Designing a minibinder against a plasmid stabilization protein

The target is a plasmid stabilization system family protein from Desulfovibrionaceae.

Target sequence: MSNRRVRWLRLALRDMDAIMEHIAKDDAATAHEVASRILQACNTLSHSSERGRAGRVPGTRELVMVALPYIVAYRVVRDEVHILRVLHHRMQRSS

Starting binder sequence: NPSYEELIAIAKQLGKELIENFEEEDEDDEEEEEEQEAKMAGMSREELKEGALFYLILAMAAAKAGVKDTSRYFWIKAKRKIRKASQ

This is the structural model for those sequences.
Amino acid sequence: MSNRRVRWLRLALRDMDAIMEHIAKDDAATAHEVASRILQACNTLSHSSERGRAGRVPGTRELVMVALPYIVAYRVVRDEVHILRVLHHRMQRSS
Amino acid sequence: NPSYEELIAIAKQLGKELIENFEEEDEDDEEEEEEQEAKMAGMSREELKEGALFYLILAMAAAKAGVKDTSRYFWIKAKRKIRKASQ
Repeated sequence: MSNRRVRWLRLALRDMDAIMEHIAKDDAATAHEVASRILQACNTLSHSSERGRAGRVPGTRELVMVALPYIVAYRVVRDEVHILRVLHHRMQRSS
Repeated sequence: NPSYEELIAIAKQLGKELIENFEEEDEDDEEEEEEQEAKMAGMSREELKEGALFYLILAMAAAKAGVKDTSRYFWIKAKRKIRKASQ
């Protein structure tokens, strides 16, 4: 049974923090719900690290969140999954 | 709104769980600590307590999900707000 450790890198933690602060300005309960969904989805990567699509950066993968405008960029390194970034879908499109 | 004593109790319990499963000590970035102090300078005691609770809930959710480094990150942010609120 392959069970990879999920590790959040510093930039991903800061991304998550900024997202949660932004949502919480409107509703703290919503921020907690969204955070829980992202954390749980990332944790599934411990068992299912190939469920994300190939990322835009070579060697990375992207987990597209269901019904949320977020993408989790990650990388599989031996027995670990490194969460690299948490990105808002629309912020990447426009410029 | 939780009392100051309730916030301390929640933070101590979570910190205890994190420490028991944590073999390596990790010091916070001093630069980030200065940023957080500047952000808190204009916050009321009530805002600090609400912010602390917000991050404690995130830390507990991360701990339940098994993501201890994320849990520790949010727990530290909560601790800073609790400490500031006690001043």

All structures and binding outcomes here are computed predictions that only experiments could confirm.

1. What does the replacement F54Q do, given that F54, in the binder's third helix, rests against target M20, A24, A28, A31 and H32? The candidate scores below the starting design. It has no reliably predicted placement, and polar glutamine probably suits this largely nonpolar patch less well.

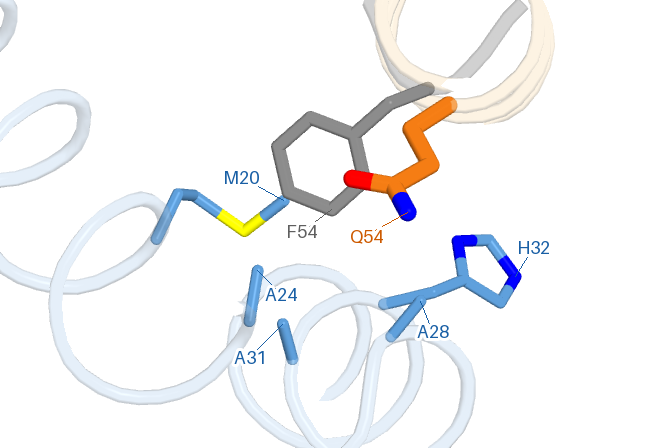
F54Q is shown with target M20, A24, A28, A31 and H32, with the old side chain gray, the new one orange and target residues blue. Here and below, any dashes link polar atoms that lie close in one sampled model; the text goes by what most predictions agree on, which may be fewer bonds.

2. How does F54I fare, putting a branched nonpolar side chain where the ring meets that same patch? It also scores below the start, and its position on the target is uncertain. Hydrophobicity alone seems insufficient, as isoleucine lacks the ring's reach and flat face.

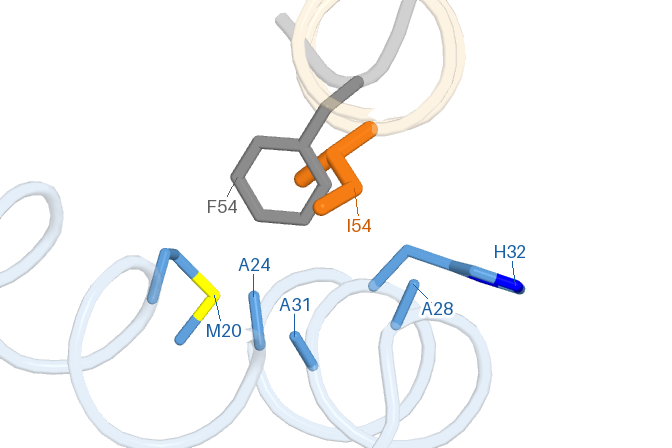
F54I is shown with target M20, A24, A28, A31 and H32.

3. What follows from pairing E35D with K39N in the second helix, where binder E35 forms a salt bridge with target R14 and binder K39 grazes target E21? The pair scores about level with the start and is not kept. Aspartate preserves the charge and the bridge, while asparagine makes no lasting contact. Bridges from binder E32 to target R10 and binder K77 to target E21 disappear, suggesting that some charge pairs are dispensable.

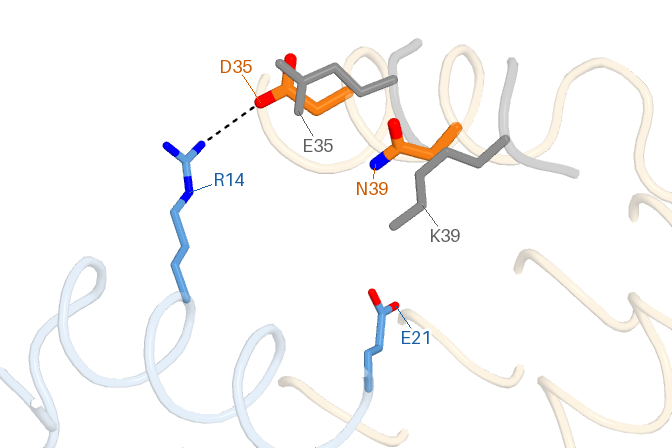
E35D and K39N appear with target R14 and E21.

4. What if K39Y puts an aromatic ring in place of the lysine that brushes target E21? This candidate scores far below the start and cannot be placed with confidence. Since asparagine is tolerated here alongside E35D, tyrosine's bulk is a likelier cause than the lost charge, though the contacts do not settle it.

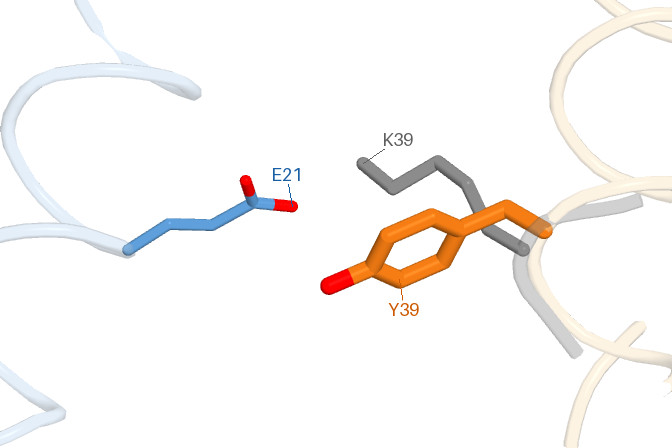
K39Y, laid onto the earlier design's pose, appears with target E21.

5. Y73, in the binder's fourth helix, lies against target L13 and D17, so what does Y73K do? It scores far below the start, with no dependable bound arrangement. Lysine could in principle pair with the aspartate, but it probably cannot cover the leucine as a ring does.

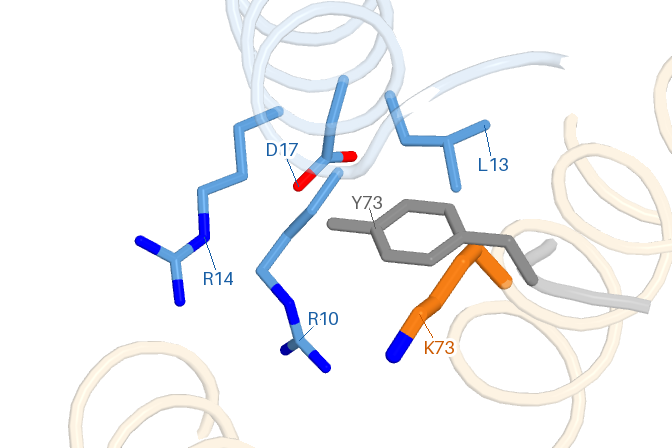
Y73K is shown with target R10, L13, R14 and D17.

6. What comes of combining F54L and L58Q, where both original binder residues press on target M20 and H32? Together they score far below the start, leaving the docking unresolved. Removing the ring and making its neighbor polar plausibly erodes a shared hydrophobic surface, but the two effects cannot be separated.

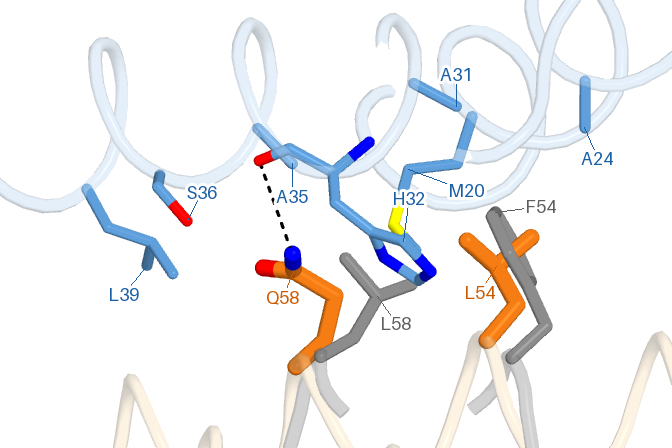
F54L and L58Q appear with target residues including M20, A24, A31, H32 and L39.

7. How does Y73R fare, offering arginine's flat, charged tip where tyrosine meets target L13 and D17? The candidate scores far below the start, and no trustworthy complex emerges. As with lysine, a flexible, positive side chain appears to be a poor substitute for the ring.

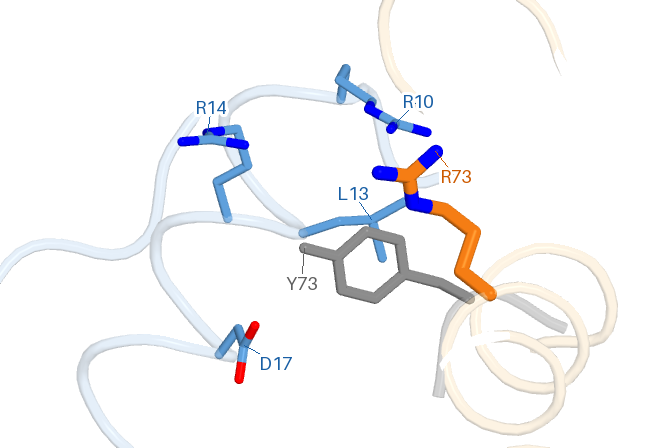
Y73R, laid onto the earlier design's pose, appears with target R10, L13, R14 and D17.

8. What happens when F54Y adds a hydroxyl to the ring on the target's M20 patch, while A61G trims a binder residue that skims target L39? This pair scores far below the start, with its placement in doubt. The hydroxyl may crowd the patch, or glycine may loosen the helix; neither is tested alone.

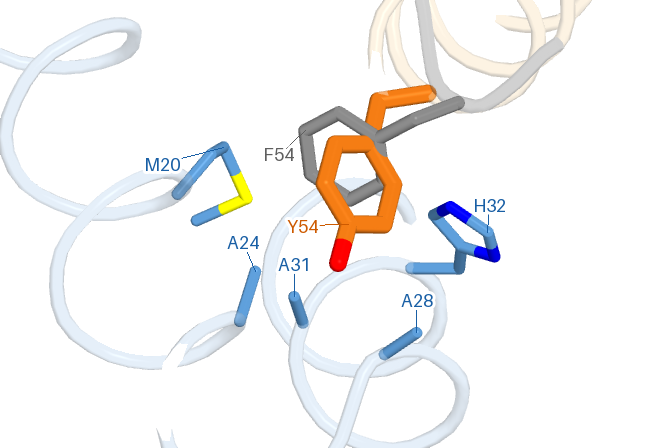
F54Y is shown with target M20, A24, A28, A31 and H32.

9. What about Y55N with Y73M, given that binder Y55 hydrogen-bonds to target D17 and E21, and binder Y73 covers target L13 and D17? The combination scores far below the start and yields no reliable contacts. Asparagine may be too short to keep those bonds, and methionine lacks a ring, so either could contribute.

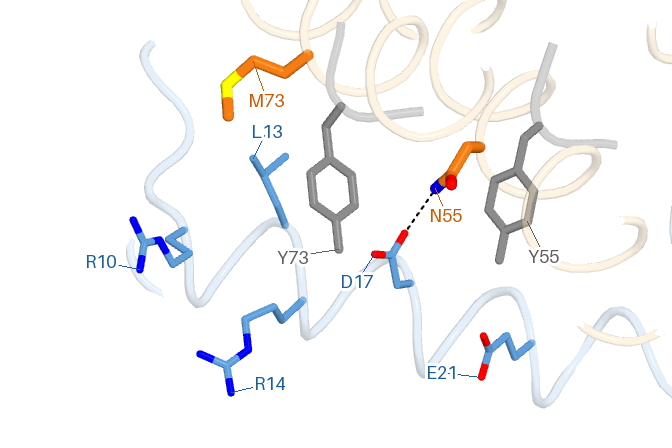
Y73M and Y55N appear with target R10, L13, R14, D17 and E21.

10. How do D69Y and Y73L fare, changing both a binder aspartate that lightly meets target V6, R7 and W8 and the tyrosine on target L13 and D17? They score far below the start, without a convincing docked structure. The drop fits a preference for tyrosine at binder position 73, although D69Y may share responsibility.

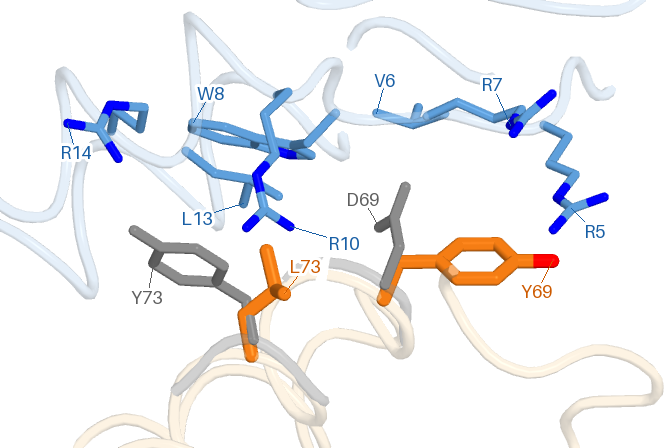
Y73L and D69Y, laid onto the earlier design's pose, appear with target residues including V6, R7, W8 and L13.

11. Binder I57 leans on target H32, so what does I57H change? The candidate scores about the same as the start, which remains the best design so far. Histidine keeps that contact, suggesting that this position has room for a more polar side chain.

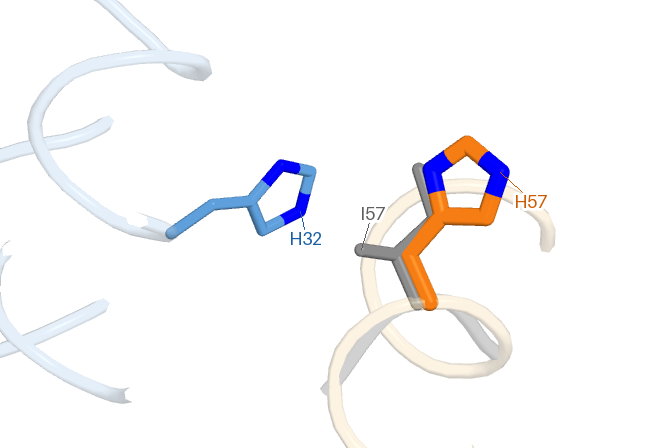
I57H is shown with target H32.

12. What does V67F do in the binder loop where valine touches target W8? It scores far above the start and becomes the best design so far. Phenylalanine reaches target V6, W8, L39, C42 and N43, probably filling a mostly hydrophobic site that valine is too small to cover. That apparently outweighs the loss of binder A65's backbone hydrogen bond to target N43 and of some packing elsewhere on target L39 and M16.

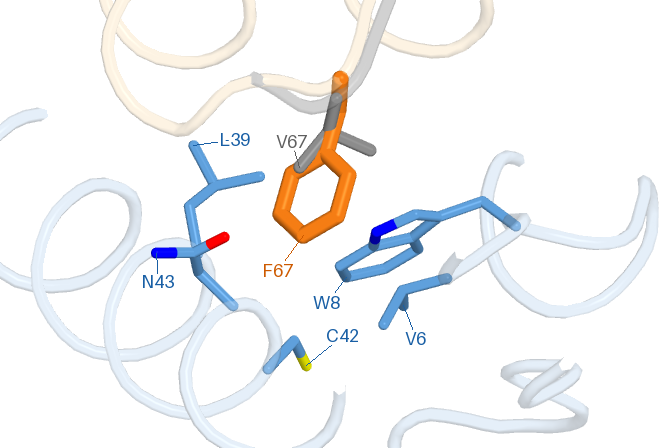
V67F is shown with target V6, W8, L39, C42 and N43.

13. With V67F carried forward, what is the effect of D28N, which neutralizes a binder loop residue that forms a salt bridge with target R10? It scores roughly even with the best design so far and is set aside. Asparagine only brushes the arginine, so this bridge seems to add little to predicted binding.

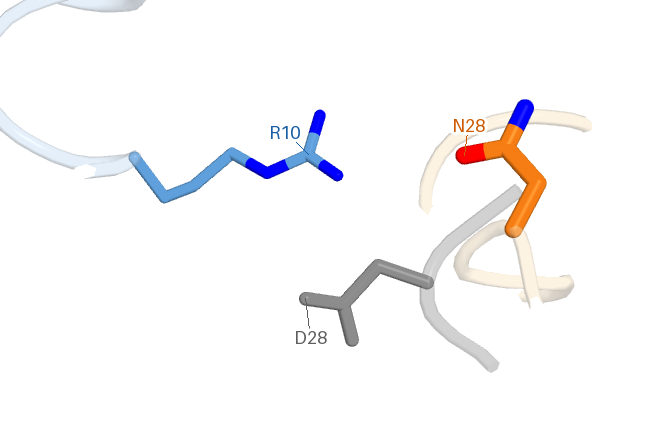
D28N appears with target R10, with the old binder laid onto the new pose.

14. What results from I19G with T70L, where binder I19 sits in a loop without steady target contact and binder T70 meets target W8 and L13? Scoring far above the best design so far, this candidate takes its place. Leucine keeps those contacts and adds target M16, while glycine makes no lasting contact. Binder D69 now lies against target W8 and hydrogen-bonds to its backbone, and binder A65 regains its bond to target N43. Binder E32 loses its bridge to target R14, and binder A62 and A65 no longer rest on target L39. Leucine's fuller nonpolar packing is a plausible cause, but glycine could also help by freeing the loop.

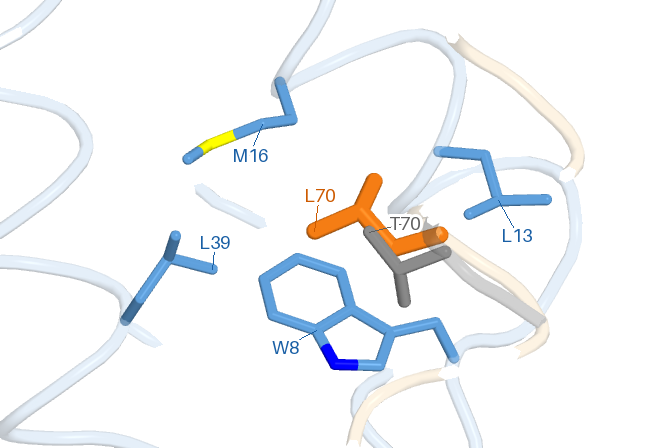
T70L is shown with target W8, L13, M16 and L39.

15. What does K81Y do on top of these replacements, at a position in the binder's fourth helix with no persistent target contact? The candidate scores above the best design so far and is kept. Tyrosine makes no steady contact either, though binder E32 again bridges to target R14 and lies against it, and binder Y55 settles against target E21. Any benefit seems indirect, and the contacts do not show how it arises.

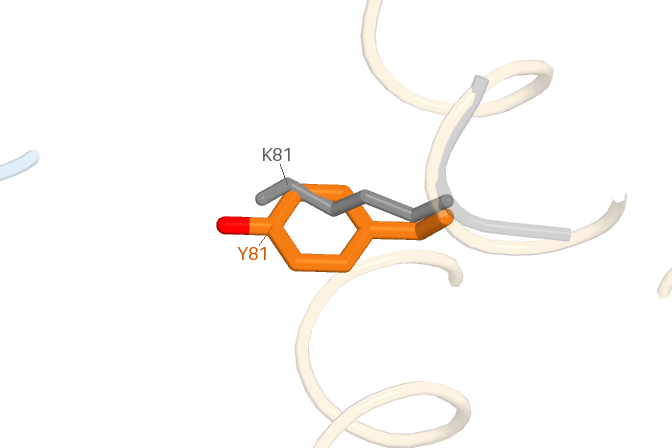
K81Y is shown with no target residue close enough to be drawn.

16. How does F54N fare in this design, where the ring still covers target M20, A24, A28, A31 and H32? It scores below the best design so far and is dropped. Asparagine merely grazes target A28 and H32, while binder Y55 loses its hold on target E21 and binder F74 on target M16. A small polar side chain probably leaves the patch uncovered and unsettles nearby contacts.

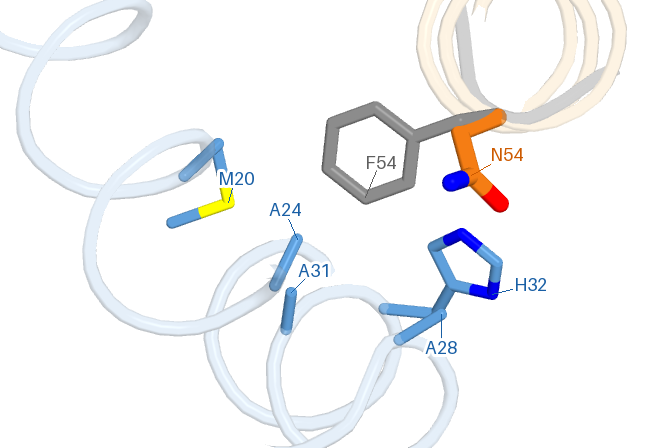
F54N is shown with target M20, A24, A28, A31 and H32.

The best design overall is candidate 15, which carries I19G, V67F, T70L and K81Y. It scores far above the start, and its interface is predicted with confidence.

Final binder sequence: NPSYEELIAIAKQLGKELGENFEEEDEDDEEEEEEQEAKMAGMSREELKEGALFYLILAMAAAKAGFKDLSRYFWIKAKRYIRKASQ

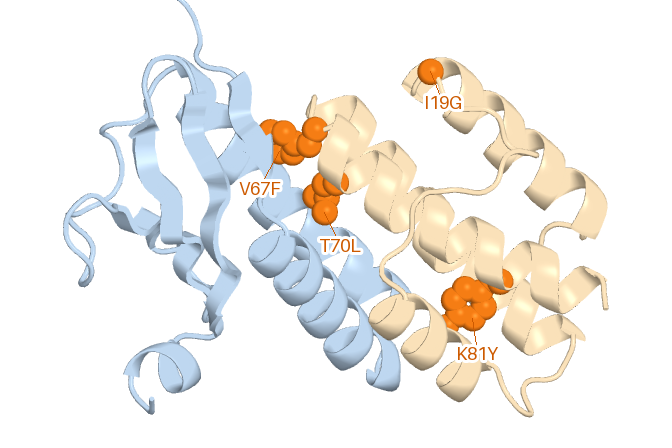
The final complex is shown with the target pale blue, the binder pale orange and the side chains that differ from the start as orange spheres.

The predictions favor a binder that covers this target's nonpolar surfaces with large side chains: phenylalanine at binder position 54 against target M20 and its neighbors, phenylalanine at 67 against the site around target W8 and L39, and tyrosine at 73 across target L13 and D17. Leucine at binder position 70 is favored together with glycine at 19, and tyrosine at 81 helps without steady contact. Binder L58 and F74 extend the nonpolar face.

Around that face, the favored design meets target D17 and E21 with binder Y55 and K77, and target R10 and R14 with acidic side chains, although some salt bridges appear expendable. The predictions argue against polar or smaller side chains at binder position 54, positive residues in place of the ring at 73, and a bulky tyrosine at 39.